An exposed protein surface poses a chemical problem: its nonpolar side chains gain from being covered, while its charged and polar groups must give up water to meet a partner. The site considered here has both kinds, on a DUF3108 domain-containing protein from Hydrogenivirga, and the binder is a nanobody. All structures and outcomes below come from computation, with no affinity measured.

The target sequence is: MKALVVLTLTALSLSPASDKFELKPYLFKSYERYIYDYREVFRGVRNTGRFEIVIRKKGKEYEVTIGGRYREWEGVVSERFTDASEVAGFVLMKSYFNHHWLIPLTRTLFSKALVKVLRAKNLDLSPGVKKLDEDTLRVVRKCKVGGLSGRMIEILKGKEVVFRLCLSPYTSLPTYVYKKSEEGNLYEIKLLEYSDLK

The starting nanobody is: QVQLVESGGGLVQAGGTLKLSCAASGSISDFLVMAWYRQAPGKQRELVASIYIDGGTRYADSVKGRFTISKDNAENTLYLRMNSLKPEDTAVYYCKALREENDVLVPYWGQGTQVTVSS

The predicted pose of the binder on its target:
Amino acid sequence: MKALVVLTLTALSLSPASDKFELKPYLFKSYERYIYDYREVFRGVRNTGRFEIVIRKKGKEYEVTIGGRYREWEGVVSERFTDASEVAGFVLMKSYFNHHWLIPLTRTLFSKALVKVLRAKNLDLSPGVKKLDEDTLRVVRKCKVGGLSGRMIEILKGKEVVFRLCLSPYTSLPTYVYKKSEEGNLYEIKLLEYSDLK
Amino acid sequence: QVQLVESGGGLVQAGGTLKLSCAASGSISDFLVMAWYRQAPGKQRELVASIYIDGGTRYADSVKGRFTISKDNAENTLYLRMNSLKPEDTAVYYCKALREENDVLVPYWGQGTQVTVSS
């Protein structure tokens, strides 16, 4: 796991529980539909994508259908899962072999590391600034993305934002994820539309 | 460059138990996923079980309840405990891992170990 990813996970998991903003990240509802816009700069090249994610409860499981496009690739996958950690594993494996249009989701919404941290107890999202180490700050502030209010978590290294995450109490998935890798690549996914009504 | 070496295969009677090991020449703590695959003669390679960096596991339906995947980060070793073995479990078993290097997923494969289940 890269140093930036480890630092981001540490920042999220070590926050003390001092204010309650009722977030239930990655706890799926009985029906949800998401439309995301994706943009990146990968090795100097701008690429885009668009994703639709539909989550439907099927007994004790959730049927998750992901459709989208990224660069020259497109597709649709659908599978049943007990939780979001299984979705992240599935997306990781599928993106590697022949569903390359899923690669953006392994970097953003369905990163195994991010899912694990956000499902942990005592996630503290109180607004404010916290110094994590000599050159790293964690900033929590309000956000509004896709018409939905929430909390934005930012990680700054020096003067540069290297991670942003907007979480909303109205959705089970993040409304916004931004990452800058140590290699200088930029990845951004942003919620455009959301519905929990079938 | 991490090398993966499988061991623990062999001949076993139906109903028996085997434990496969996959020893890595370096740290496995930052692999996003490690997995066991198998390939029987004349058949396609199939995923048997996977274990993710967060500890989550997933199994093929054909082995669920009988096989257990686990890993030991301190020993840099992946395991597959196989119980209630059946002749249809006969295959070469391969260890595979994925690590993110320079923002790219890099695969690692072992050479395989033979498991033969006699009726």

Numbering runs sequentially along each chain, without an antibody scheme, and mutations are always in the binder.

At the start, the binder's L32 and V33 in CDR1 and Y52 in CDR2 gather around the target's helical L92. In CDR3, K96, L98, L105 and P107 surround the target's Y96. Polar contacts come from the binder's D54, R58 and D103. Each design is compared with the working design, the best so far, which is initially this starting nanobody.

Applied to this binder, L to I at position 32 with D to E at position 54 is predicted to be strongly detrimental to binding. L32 packs on the target's L92, while D54 hydrogen-bonds to the target's S85 and forms a salt bridge with its K112. Moving a branch and lengthening an acid look conservative, yet the variant has no reliable docked structure, and either change could be responsible.

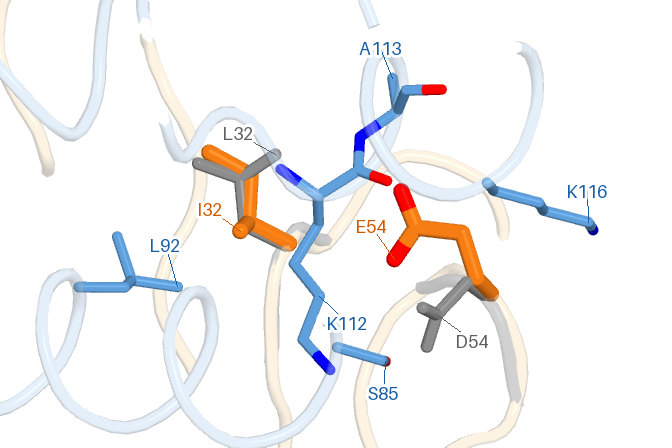
L to I at 32 and D to E at 54, laid onto the earlier pose near the target's S85, L92 and K112, with old side chains gray, new ones orange and target residues blue. The close-ups each come from a single predicted structure, whose polar contacts are dashed; the text goes by what most predictions agree on, which may be fewer bonds.

For the design with I to A at position 53 and L to A at position 98, predicted affinity declines sharply. I53 only grazes the target's K112, whereas L98 rests against its Y96. The variant cannot be placed with confidence. Lost nonpolar surface at 98 is a plausible cause, though the pairing leaves that unproven.

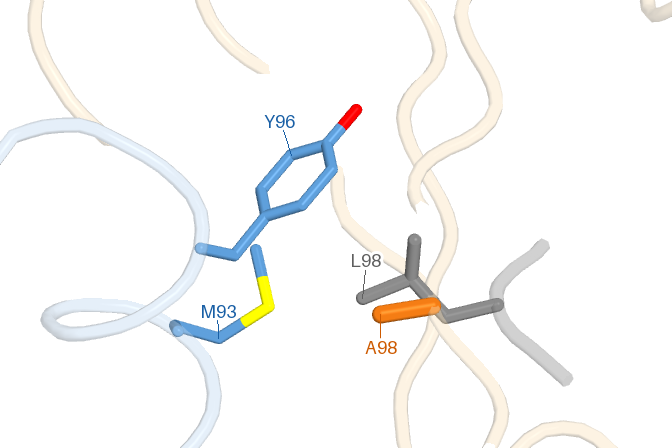
L to A at 98, beside the target's M93 and Y96.

The predicted effect of L to V at position 98 with V to S at position 104 is much weaker binding. V104 makes only a glancing contact with the target's R43, and again no dependable pose emerges. Valine is nonpolar but shorter than leucine, so it may fail to reach the target's Y96. The serine could also contribute.

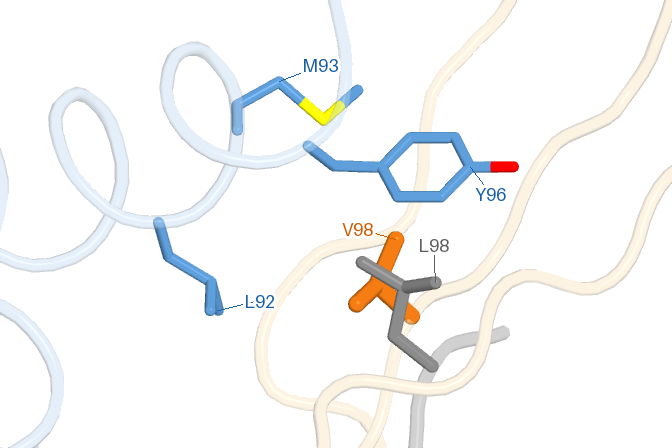
L to V at 98, beside the target's L92, M93 and Y96.

Y to F at position 52 with N to I at position 102 is expected to lower affinity. Y52 lies against the target's G89, L92 and K112, and N102 in CDR3 brushes its K2, R43 and E183. Both mutations remove polar groups, but the variant's placement is too uncertain to show which matters.

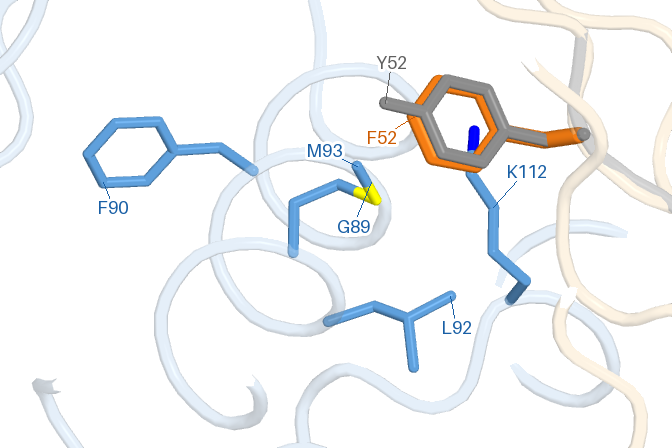
Y to F at 52, laid onto the earlier pose near the target's G89, L92 and K112.

With Y to F at position 52 and N to L at position 102, predicted binding stays put. F52 keeps the tyrosine's contacts and adds the target's M93, which the binder's L47 now also reaches. L102 packs on the target's E183. Only the residue at 102 differs from the previous design, suggesting that isoleucine, branched close to the backbone, suits this loop poorly. The working design is unchanged.

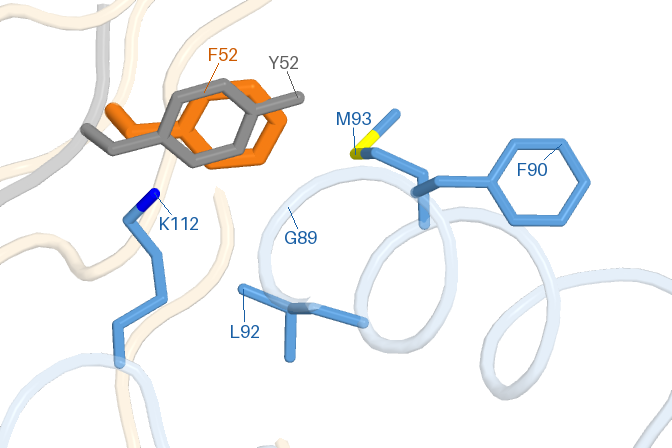
Y to F at 52, with the target's G89, L92, M93 and K112.

Carrying D to N at position 30 and D to A at position 103, the modelled complex appears far less stable than the working design. D30 has no steady target contact. D103 forms a salt bridge with the target's K2 and hydrogen-bonds to its S181, N185 and Y187. Alanine can do none of this, making it the likelier reason that no convincing pose is found.

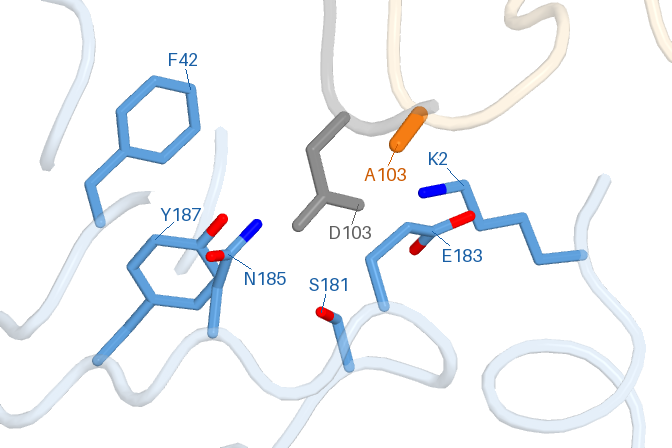
D to A at 103, laid onto the earlier pose near the target's K2, S181, N185 and Y187.

Applied together, I to N at position 53 and D to G at position 54 are predicted to be neutral for binding. The aspartate's bonds to the target's S85 and K112 vanish, and both new residues merely skim its L7 and R119, with glycine also near A3 and V6. The binder shifts: L32 takes over packing on the target's K112 from Y52, which gains the target's A88. The salt bridge thus seems replaceable, though neither mutation is kept.

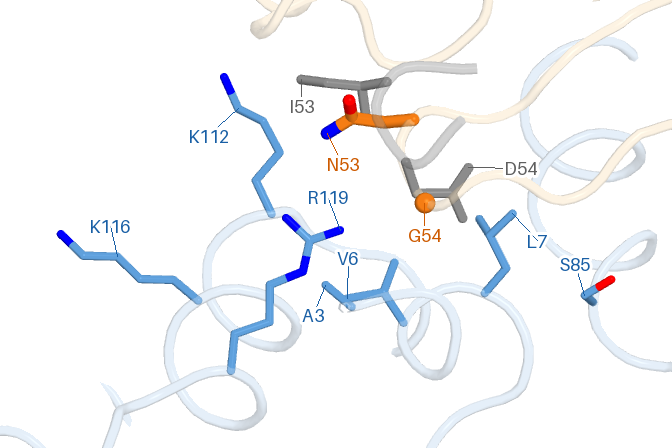
D to G at 54 and I to N at 53, with the target's L7, S85, K112 and R119.

For the design with D to E at position 103 and P to G at position 107, predicted affinity improves. E103 loses the salt bridge to the target's K2 but keeps the hydrogen bonds to S181, N185 and Y187, and its longer chain packs on the target's E183 and N185. G107 gives up most of proline's contact with the target's Y96, while the binder's K96 gains a hydrogen bond to that tyrosine. Extra reach and a freer backbone may both help. The pair enters the working design.

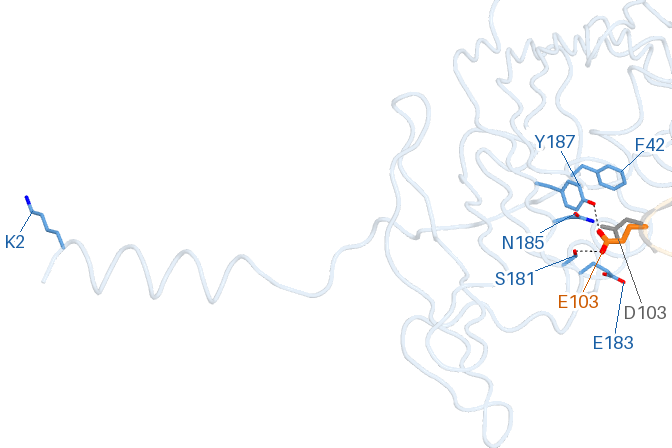
D to E at 103, with the target's K2, S181, E183, N185 and Y187.

The predicted effect of N to R at position 102 is stronger binding. In the updated working design, N102 makes a backbone hydrogen bond to the target's R43, and arginine preserves it. The binder's L47 gains contact with the target's M93. These contacts do little to explain the gain, although a positive charge might offset the repulsion between the binder's E103 and the target's E183. R102 is carried forward.

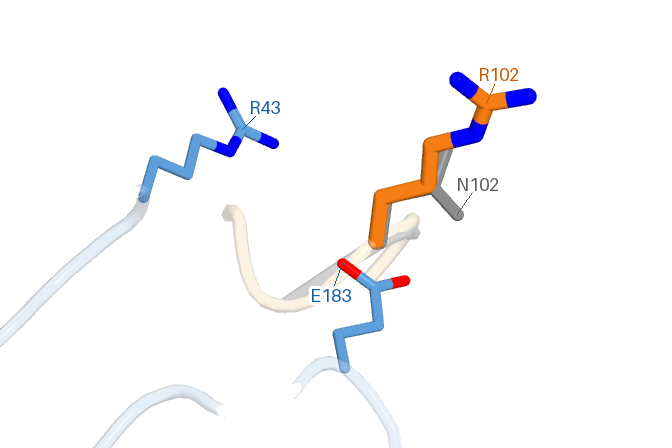
N to R at 102, beside the target's R43 and E183.

L to F at position 98 with R to D at position 102 is expected to lower affinity greatly. The leucine's packing on the target's Y96 and the backbone bond from 102 to its R43 give way to an unresolved pose. A rigid ring may crowd the helix, and another acid near the target's E183 may be repelled, but the two effects cannot be separated.

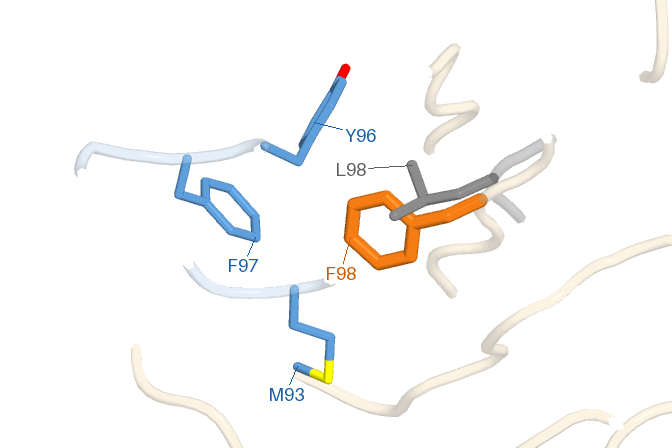
L to F at 98, beside the target's M93, Y96 and F97.

With G to N at position 107, predicted binding goes down steeply. Glycine makes only light contact with the target's Y96, yet this single mutation leaves no trustworthy complex. Since proline also permits docking, the problem may be asparagine's particular shape or polarity beside the ring. A residue with little contact can still be tightly constrained.

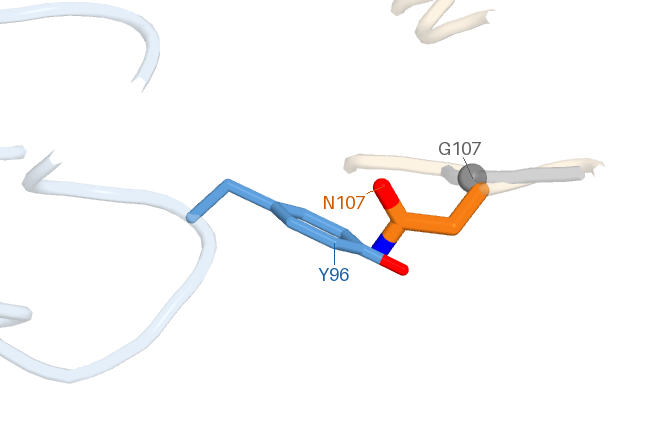
G to N at 107, laid onto the earlier pose beside the target's Y96.

Carrying Y to Q at position 52 and E to M at position 103, the modelled complex appears much less stable. In the working design, Y52 covers the target's G89, L92, M93 and K112 and hydrogen-bonds to the G89 backbone. Glutamine lacks that broad ring, and methionine cannot reproduce E103's hydrogen bonds to the target's S181, N185 and Y187. Either loss could explain why the docking becomes unreliable.

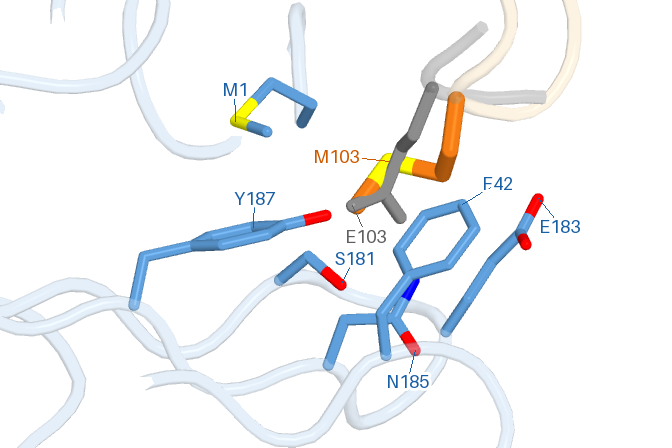
E to M at 103, laid onto the earlier pose near the target's S181, N185 and Y187.

Applied to the working design, D to S at position 54 with R to F at position 102 is predicted to be neutral. Serine drops the bonds to the target's S85 and K112 and lightly touches its L4, V6, V115 and R119. The binder shifts much as it does with glycine at 54, bringing L32 onto the target's K112 and Y52 onto its A88. F102 retains the bond to the target's R43, as a backbone interaction allows. Neither mutation is adopted.

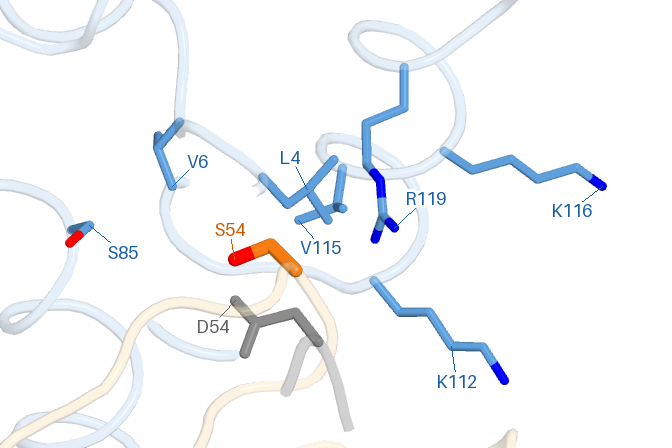
D to S at 54, with the target's S85, K112, V115 and R119.

For the design with D to L at position 54 and K to F at position 96, predicted affinity improves. Leucine exchanges the aspartate's polar bonds for packing on the target's V115. The binder's F96 loses lysine's hydrogen bond to the target's Y96, but still packs on Y96 and F97 and adds M93. The pose shifts again, costing the binder's Y52 its bond to the target's G89. Covering nonpolar surface with uncharged side chains plausibly outweighs these losses, and both mutations join the working design.

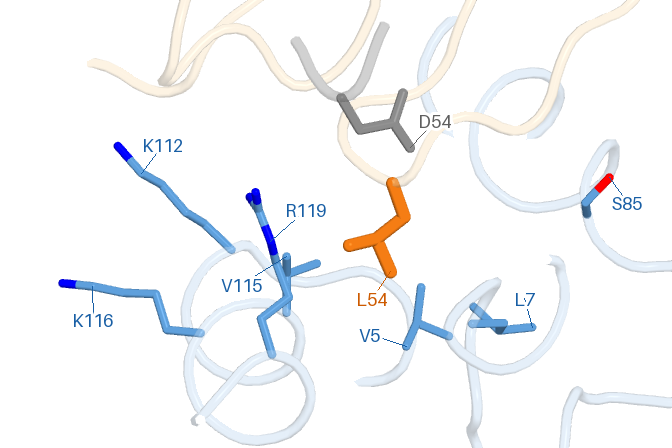
D to L at 54, with the target's S85, K112 and V115.

The predicted effect of Y to F at position 52, on its own, is that binding gets neither stronger nor weaker. Both rings pack on the target's A88, G89 and L92. In this pose the hydroxyl makes no hydrogen bond to the target, so the ring appears to do the work. Y52 stays.

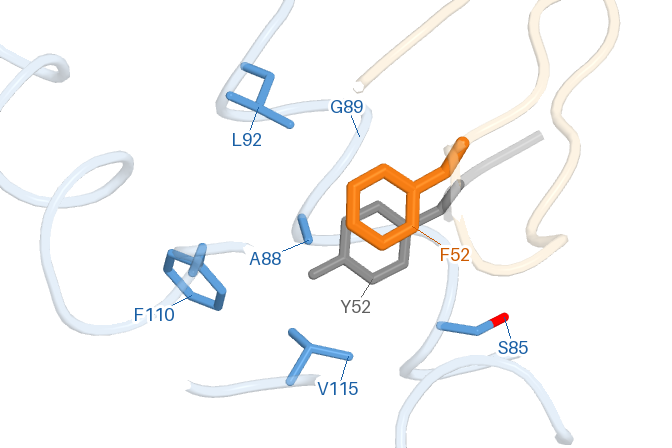
Y to F at 52, with the target's A88, G89 and L92.

L to M at position 105 is expected to leave affinity intact. Leucine packs on the target's L92 and Y96, while the more flexible methionine only brushes these and T106. A close approach between the binder's R102 and the target's R43, both positive, also disappears, perhaps compensating for the looser fit. L105 is retained.

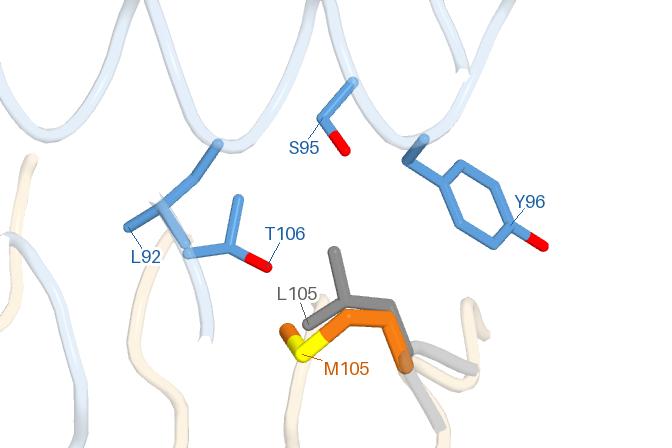
L to M at 105, with the target's L92, Y96 and T106.

With Y to F at position 52 and F to K at position 96, predicted binding goes down markedly. F52 keeps its contacts and adds the target's V115. Lysine regains the hydrogen bond to the target's Y96 but loses M93. The binder's L98 moves from the target's L92 to M93, and G107 loses a backbone bond to the target's Y96. Because F52 alone is predicted to be neutral, the evidence points to position 96, where a ring probably suits the nonpolar surroundings better than a charge.

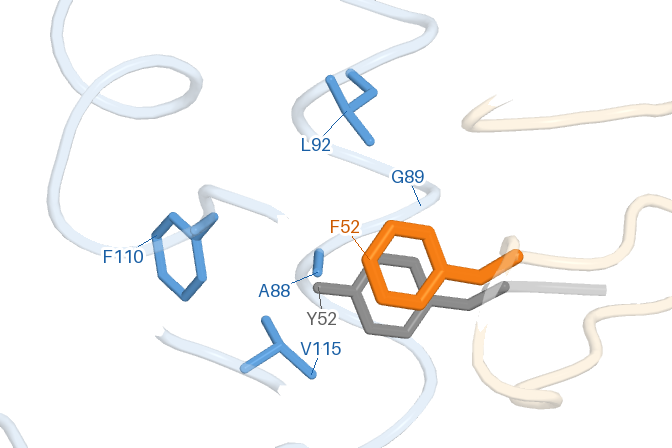
Y to F at 52, with the target's A88, G89, L92 and V115.

The best design overall therefore carries L54, F96, R102, E103 and G107. It is predicted to bind far better than the start, with a confidently modelled interface.

Its sequence is: QVQLVESGGGLVQAGGTLKLSCAASGSISDFLVMAWYRQAPGKQRELVASIYILGGTRYADSVKGRFTISKDNAENTLYLRMNSLKPEDTAVYYCFALREEREVLVGYWGQGTQVTVSS

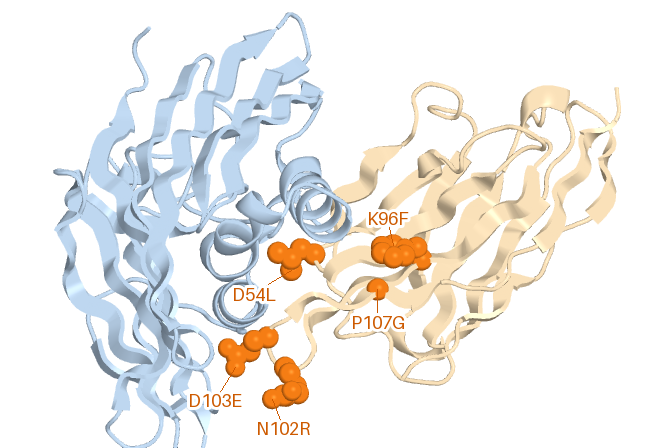
The whole final complex, with the target pale blue, the binder pale orange and side chains that differ from the start as orange spheres.

The predictions favor a nonpolar cover over the target's L92, M93, Y96 and F97. The binder supplies it with phenylalanine at 96, leucines at 32, 98 and 105, V33, and the framework residues Y37 and W109. Position 52 takes either tyrosine or phenylalanine against the target's A88, G89 and L92, and leucine at 54 extends the cover to its V115. Methionine is tolerated at 105, while glycine is favored at 107, where the backbone bonds to the target's Y96.

Around this core, the predictions favor specific polar partners. Glutamate at 103 hydrogen-bonds to the target's S181, N185 and Y187. Arginine at 102 holds the target's R43 through its backbone and, in the final model, forms a salt bridge with E183. The binder's R58, never mutated, pairs with the target's E79 and E86.

The clearest things to avoid are asparagine at 107 and a return to lysine at 96. The predictions also argue against resizing L98, removing the acid at 103, replacing the ring at 52 with glutamine, or placing isoleucine or aspartate at 102, although these warnings rest on paired mutations.